Scientist: The target is the regulatory protein RecX from Idiomarinaceae.

Target sequence: MDESSEYDEKALRDSAFRLLAMREQSRTELKRKLIQKQWPAEMVNRVVDELKQEGWQSDERFAGSFIREKVGQKQGRLKIMAQATQQKGVATEIVEDVLESMEVDWFELCAELKQKKFGDDDPADEKEWSRQVRFLQQRGFTPEQIFACVNRPRR

Starting minibinder: SDDENDEKLLRILKAELKRAYKFLLYMMEKLREVLESGDTSRGARDDIIGFTIIIIVNILIIITNVILILAVEEIMRARQ

Predicted structure:
């Protein structure tokens, strides 16, 4: 290995450390950010795999941090799963295990969001009921969770 | 089970704490090196700012994770 190649890997590793030290990163997102900084993809793959093996990067830790952030924003389980797996590239099994470990009360979280956005009163008519249900669905809550806190008007 | 979930969460939080402590030490050494170099260039000033921000971030991560670990341990003890 020549000195130039070894120096370049040290610089890439330092760049990766600056990103990782600011916040947890998924493996996929870290690679993407480093490639965007114009590092060669082959070198990025090698260095990121080394950082994962050394424990500096972990999709499990990233999932924990990501989920805590999204629950704090009152997002539902379905949306969190989709974002973590599809956008961040974290394996479904990892996201499911971390979600389960946090024991989030999804029914209470949905009720809190409904209360914050729409207030205590039940929807006055079918149009308002439908609007509230769609909003909560877009936030990632299930029908069971939504219908537990959004009552359909009698007429 | 509830106990298995709590232990998994503790493991994750403790791993985050350990990582934050390692980054804290690493960045403190980097900051010390720049300050002792006597370099007053724009690049050195940018590094000082960046290292300082990262140090603060990791101190906050450590504080947050200690609080969460203590809270989870209290929940586990209350179940006994």
């Amino acid at each position: 290995m020549d000195e130039s190649s070894e120096y370049d890997e040290k610089a890439l590793r330092d760049s990766a450390f600056r990103l990782l030290a600011m916040r947890e990163q998924s493996r996929t997102e870290l690679k993407r950010k480093l490639i965007q900084k114009q590092w060669p993809a082959e070198m990025v793959n090698r260095v990121v795999d080394e950082l994962k093996q050394e424990g500096w990067q972990s999709d499990e830790r990233f999932a924990g941090s990501f989920i805590r952030e999204k629950v704090g924003q009152k997002q539902g389980r379905l949306k969190i799963m989709a974002q973590a797996t599809q956008q961040k590239g974290v394996a479904t099994e990892i996201v499911e295990d971390v979600l389960e470990s946090m024991e989030v009360d999804w029914f209470e979280l949905c009720a809190e969001l409904k209360q914050k956005k729409f207030g205590d009163d039940d929807p006055a008519d079918e149009k308002e009921w439908s609007r509230q249900v769609r909003f909560l669905q877009q936030r990632g809550f299930t029908p069971e969770q939504i219908f537990a806190c959004v009552n359909r008007p009698r007429r | 089970s509830d106990d298995e979930n709590d232990e998994k969460l503790l493991r994750i939080l403790k791993a985050e704490l350990k990582r934050a402590y390692k980054f804290l030490l690493y960045m403190m050494e980097k900051l010390r090196e720049v300050l002792e170099s006597g370099d007053t260039s724009r690049g050195a000033r940018d590094d000082i700012i960046g290292f300082t921000i990262i140090i603060i971030v990791n101190i906050l991560i450590i504080i947050t994770n200690v609080i969460l670990i203590l809270a989870v341990e209290e929940i586990m003890r209350a179940r006994q």

Every complex here is a computed model, and every binding outcome is a prediction rather than a measurement.

Where does the binder edit Y26N belong: stronger binder, weaker binder or no change?

Colleague: A much weaker binder, by prediction. Tyr26, on the binder's first helix, hydrogen-bonds to target Asp14 and rests against target Phe17. With asparagine there, no reliable bound arrangement emerges. The short amide probably cannot replace the ring's reach or packing surface. The starting design remains the current lead.

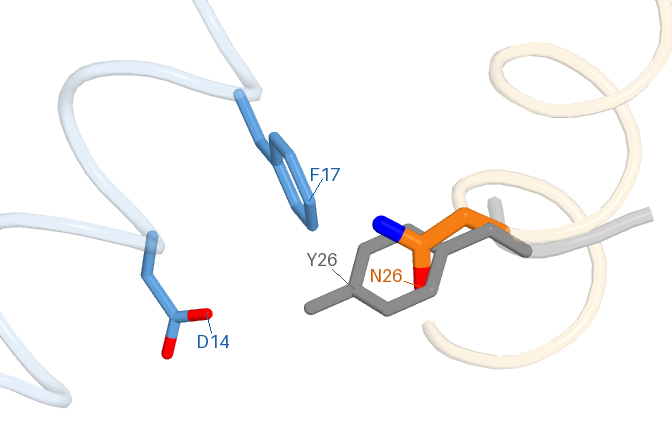
Y26N is overlaid on the earlier design's pose, with the old side chain gray, the new one orange, and target Asp14 and Phe17 blue. Only one of the repeated predictions is pictured each time, with dashes for its possible hydrogen bonds; a bond that most other predictions lack is treated as absent in the text.

Scientist: Do A15V and L68F together weaken binding?

Colleague: Yes, predicted binding is weaker, so neither is kept. Binder Ala15, on the first helix, sits against target Arg61, while Leu68 on the second only grazes target Arg68. Both edits add bulk, which may cause crowding, but the variant has no dependable pose and their effects cannot be separated.

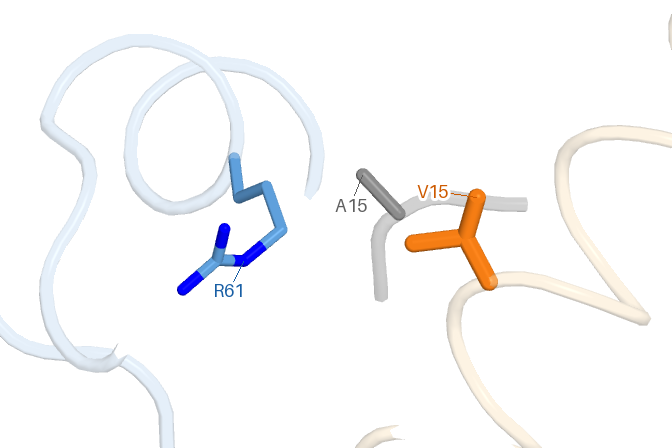
A15V is shown beside target Arg61.

Scientist: What is the prediction for complex formation with N58L?

Colleague: It should be about unaffected. Asn58, on the binder's second helix, hydrogen-bonds to the backbone of target Ala21. Leucine packs against that alanine instead, and binder Ile53 loses contact with target Met22. The new nonpolar contact may roughly offset the losses. The current lead keeps asparagine.

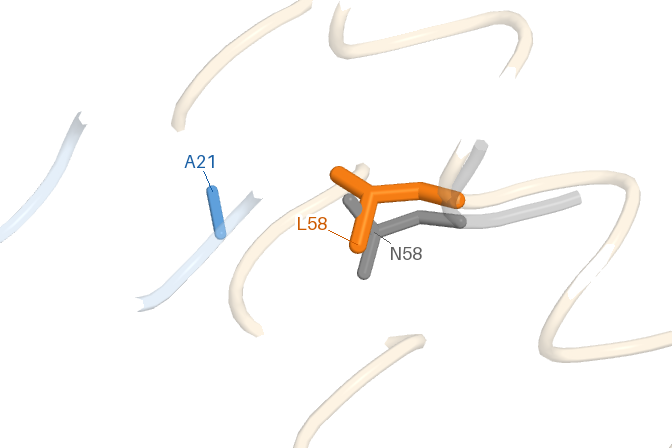
N58L is shown beside target Ala21.

Scientist: How does V57A look for binding?

Colleague: Poor; modelled binding deteriorates. Val57, on the binder's second helix, leans on target Met22, whereas alanine makes no lasting contact with the target. Removing two methyl groups probably leaves the methionine less well covered, so valine stays.

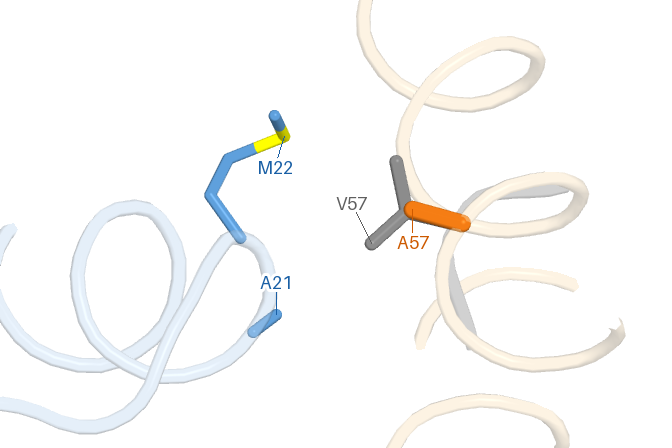
V57A is shown with target Ala21 and Met22.

Scientist: Is F23R with R79N stronger, weaker or unchanged?

Colleague: Far weaker in the prediction, and both are dropped. Phe23, on the binder's first helix, nestles among target Phe17, Leu20, Ala21 and Trp56. Binder Arg79, near the end of the second helix, only brushes target Glu103. The variant finds no convincing placement. Putting a charge into that hydrophobic patch is the likelier problem, although neither edit is tested alone.

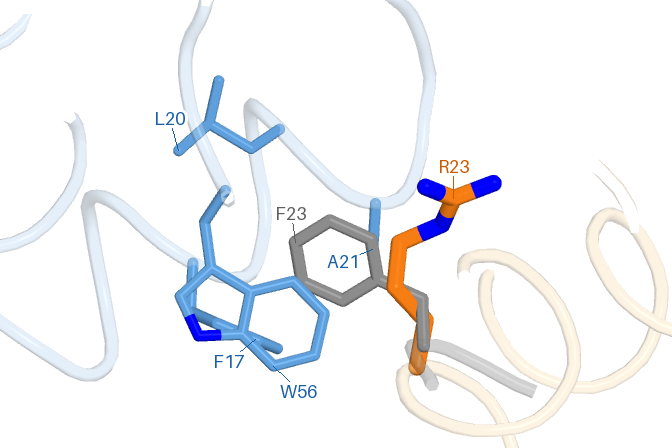
F23R is shown with target Phe17, Leu20, Ala21 and Trp56.

Scientist: Does K22Y make this a weaker binder?

Colleague: Yes, it is expected to be weaker, so lysine stays. Lys22, on the binder's first helix, lies against target Trp56, and the tyrosine variant cannot be placed with confidence. Lysine's flexible hydrocarbon stem may fit along the tryptophan in a way that a rigid ring cannot.

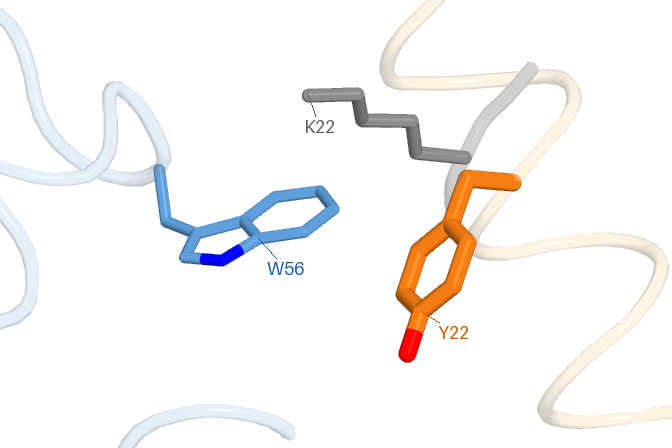
K22Y is shown beside target Trp56.

Scientist: What should A15M do to complex formation?

Colleague: Complex formation is predicted to be disfavoured, and the edit is dropped. Binder Ala15 fits against target Arg61, but methionine yields no trustworthy bound model. This time position 15 changes alone, which suggests that a small side chain suits the space there.

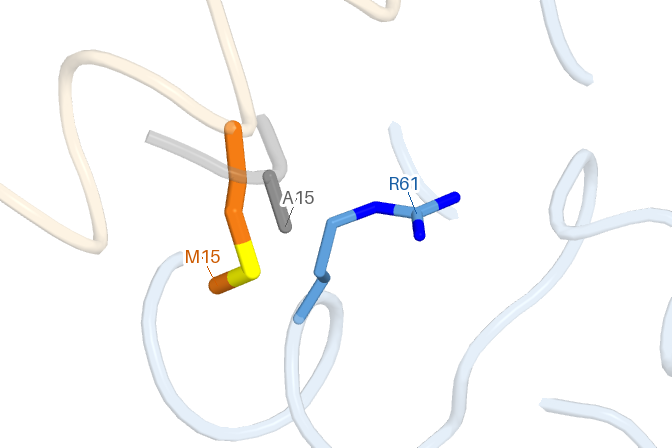
A15M is shown beside target Arg61.

Scientist: How does binding look with V57I?

Colleague: Very poor; computed binding falls sharply. Binder Val57 contacts target Met22, yet just one extra carbon leaves the complex without a reliable pose. Since alanine also does worse, the site seems to need a close match in size and shape, though the contacts don't explain so large a drop. The current lead is unchanged.

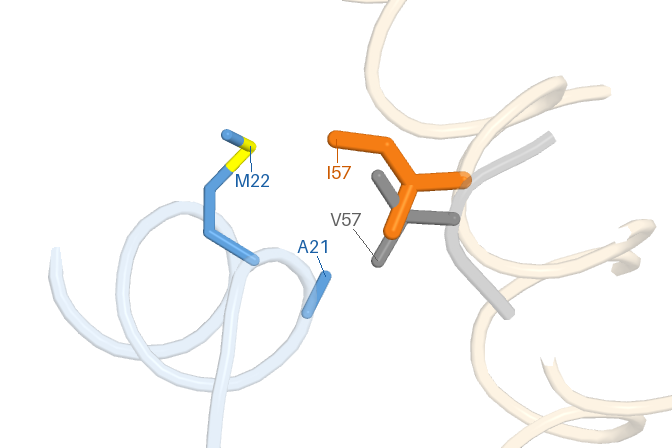
V57I is shown with target Ala21 and Met22.

Scientist: How would you class D2K: stronger, weaker or no change?

Colleague: Stronger, as modelled. Asp2, at the start of the binder's first helix, puts a negative charge near target Glu103. Lysine makes only glancing contact with that glutamate, so the gain probably reflects relief of repulsion more than a firm new pairing. This variant becomes the current lead.

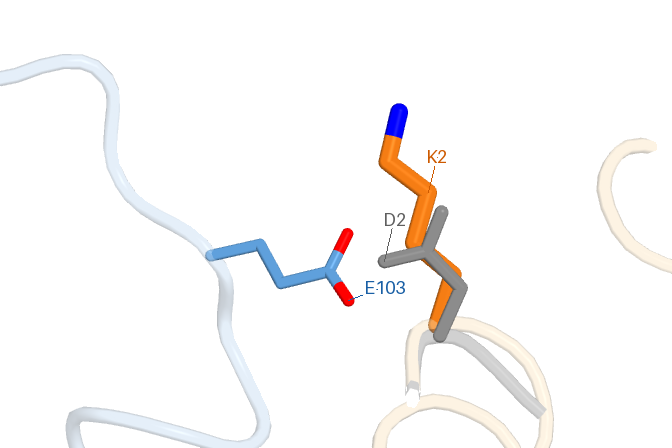
D2K is shown beside target Glu103.

Scientist: Does adding E16D and I54K weaken the binder?

Colleague: Yes, greatly, according to the prediction, and neither is kept. Glu16, on the binder's first helix, touches target Arg61 and forms a salt bridge with target Arg68, though it lies near the like-charged target Glu24. Ile54, on the second helix, covers target Ala21 and Met22. No dependable complex emerges after the edits. Aspartate may be too short for the bridge, and lysine may bury a charge against nonpolar residues; either or both could matter.

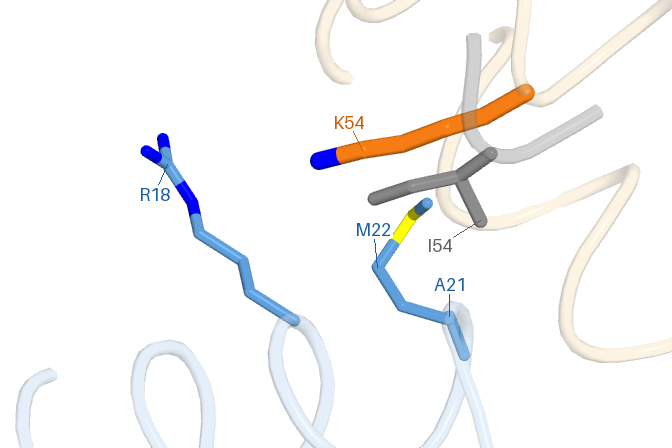
I54K is shown with target Arg18, Ala21 and Met22.

Scientist: Predict the effect of R19T on complex formation.

Colleague: It is predicted to be strongly favoured. Arg19, on the binder's first helix, hydrogen-bonds to the backbones of target Leu20, Arg23 and Trp56, and both packs and forms a salt bridge with target Glu24. However, it also brings a positive charge close to target Arg61. Threonine gives up all those bonds and simply rests against Arg61.

Plausibly, the repulsion and the cost of confining a long, charged side chain away from water outweigh what the bonds provide. R19T joins D2K in the current lead.

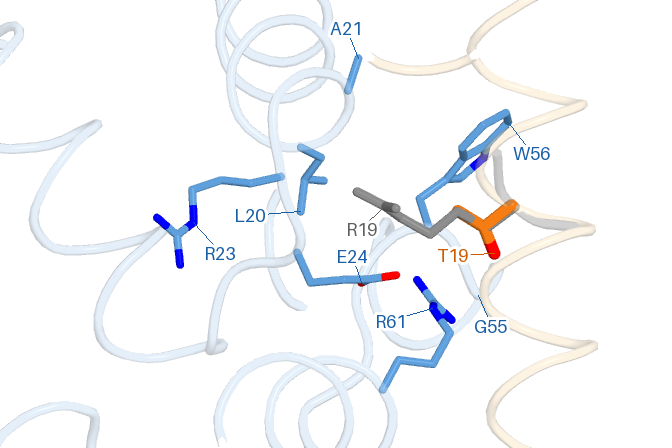
R19T is shown with target Leu20, Ala21, Arg23, Glu24, Gly55, Trp56 and Arg61.

Scientist: How do L13E and A15Q look together?

Colleague: Poor; predicted binding declines, and both are left out. On the binder's first helix, Leu13 packs against target Arg68, while glutamate holds no steady contact despite its complementary charge. Binder Gln15 still touches target Arg61, as alanine does, but binder Glu16 now sits near the like-charged target Glu24. The result fits a preference for a small residue at 15, though the lost leucine contact could also account for it.

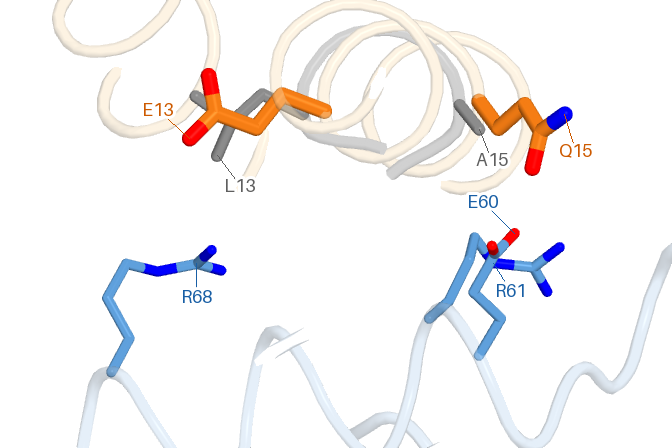
A15Q and L13E are shown with target Glu60, Arg61 and Arg68.

Scientist: Which bin takes L9Y with M27Y: stronger, weaker or no change?

Colleague: Stronger, by prediction. Both positions are on the binder's first helix. Leu9 only skims target Ser101 and Met102, whereas tyrosine packs against both and hydrogen-bonds to target Arg68. Binder Met27 touches target Arg18; tyrosine keeps that contact, adds target Phe17 and Ala21, and hydrogen-bonds to the Arg18 backbone.

A broad ring with a hydroxyl seems to suit these partly polar surfaces, but neither edit can take the credit alone. Both enter the current lead.

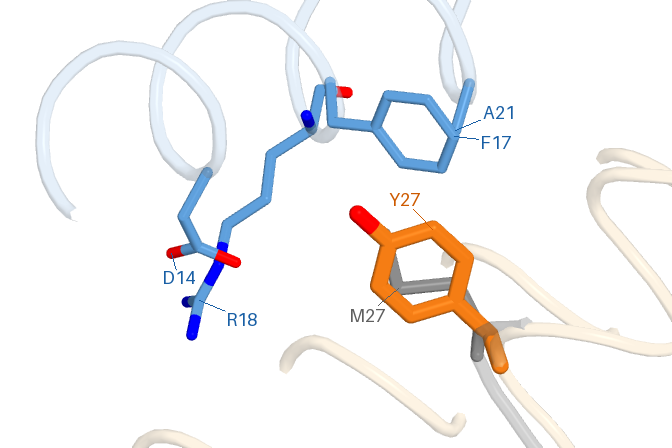
M27Y is shown with target Asp14, Phe17, Arg18 and Ala21.

Scientist: Do G50E and L60R make it a weaker binder?

Colleague: No, expected binding is about the same. Gly50 and Leu60, on the binder's second helix, have no persistent target contacts, and neither does the new Arg60. Glu50 packs and forms a salt bridge with target Arg18, while binder Ile54 loses its contact with that arginine. The gain and loss may cancel, and neither edit is carried forward.

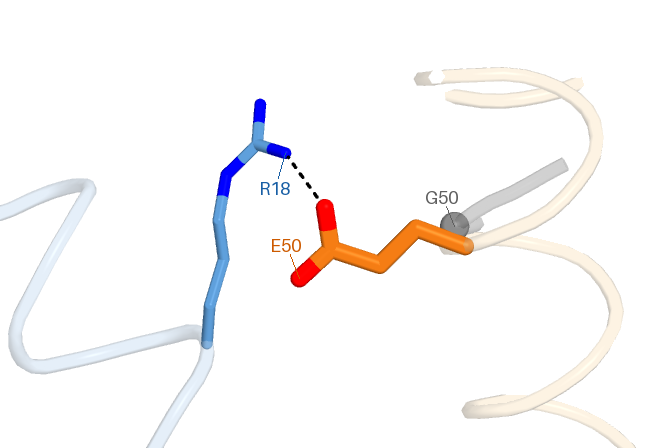
G50E is shown beside target Arg18.

Scientist: What is the outlook for binding with I12F?

Colleague: Poor; modelled binding worsens. Ile12, on the binder's first helix, sits against target Glu60 and Val98. Phenylalanine contacts target Arg61, Gly64 and Arg68 instead. Meanwhile, binder Tyr9 loses its hydrogen bond to target Arg68 and its packing against target Ser101, and binder Glu16 comes near target Glu24. The larger ring appears to disturb its neighbours, so isoleucine stays.

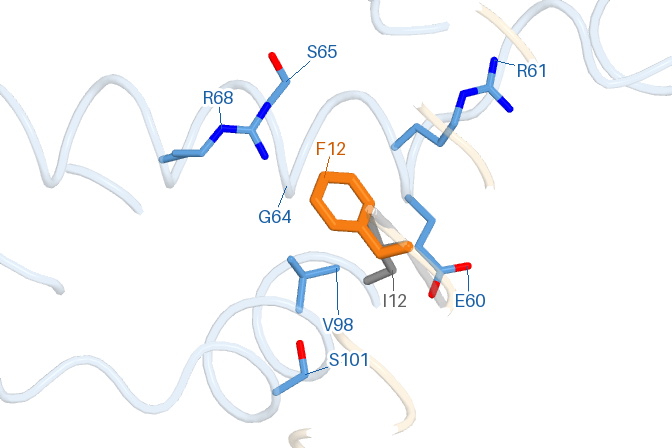
I12F is shown with target Glu60, Arg61, Gly64, Arg68, Val98 and Ser101.

Scientist: How does Y27D with L68P look for binding?

Colleague: Very poor; predicted binding drops steeply. At binder position 27, aspartate merely grazes target Ala21, giving up tyrosine's packing and backbone hydrogen bond. Binder Leu68 rests on target Arg68 in the current lead, but proline loses that contact and may distort the second helix.

Salt bridges from binder Asp47 to target Arg18 and from binder Arg79 to target Glu103 also disappear, although binder Leu13 gains contact with target Arg68. Both edits could contribute, and neither is kept.

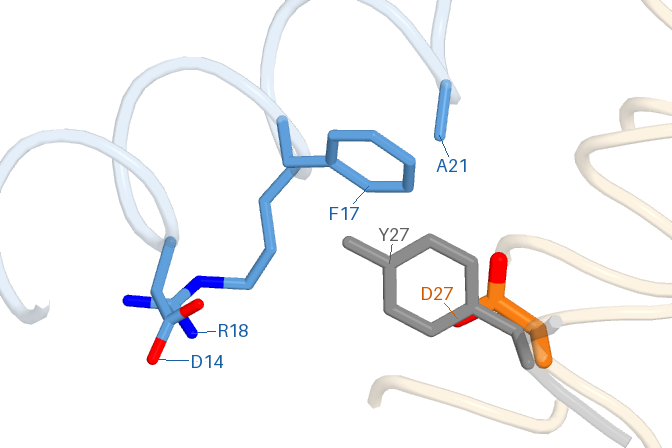
Y27D is shown with target Asp14, Phe17, Arg18 and Ala21.

Scientist: Which design is best overall?

Colleague: The one carrying D2K, L9Y, R19T and M27Y. It is predicted to bind far better than the start, with a confidently modelled interface.

Its sequence: SKDENDEKYLRILKAELKTAYKFLLYYMEKLREVLESGDTSRGARDDIIGFTIIIIVNILIIITNVILILAVEEIMRARQ

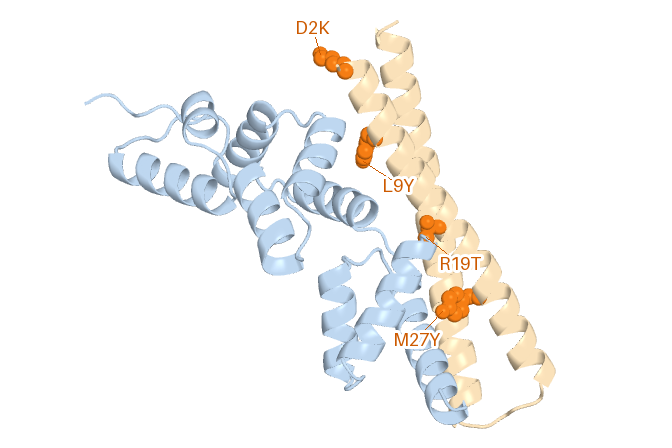
The final complex is shown with the target pale blue, the binder pale orange, and side chains that differ from the start as orange spheres.

Scientist: What does this target want from a binder?

Colleague: The predictions favour aromatic residues at binder positions 23, 26 and 27, covering the target patch around Phe17 and Ala21, with Lys22 lying along target Trp56. Binder Ile53, Ile54 and Val57 provide nonpolar cover for target Met22, and valine is preferred at 57 over both alanine and isoleucine.

Around target Arg61, they favour a small Ala15 and a compact, neutral Thr19 on the binder. Nearby, binder Ile12 meets target Glu60 and Val98, while binder Tyr9 and Glu16 offer polar partners to target Arg68. Near target Glu103, lysine does better than aspartate at binder position 2.

They argue against like charges facing each other and against extra bulk at binder positions 12, 15, 22 and 57. Less directly, paired edits caution against charges at 23, 27 and 54 and proline within the second helix. Added hydrogen bonds or salt bridges do not guarantee better predicted binding, because the side chain must also suit the space and charge around it.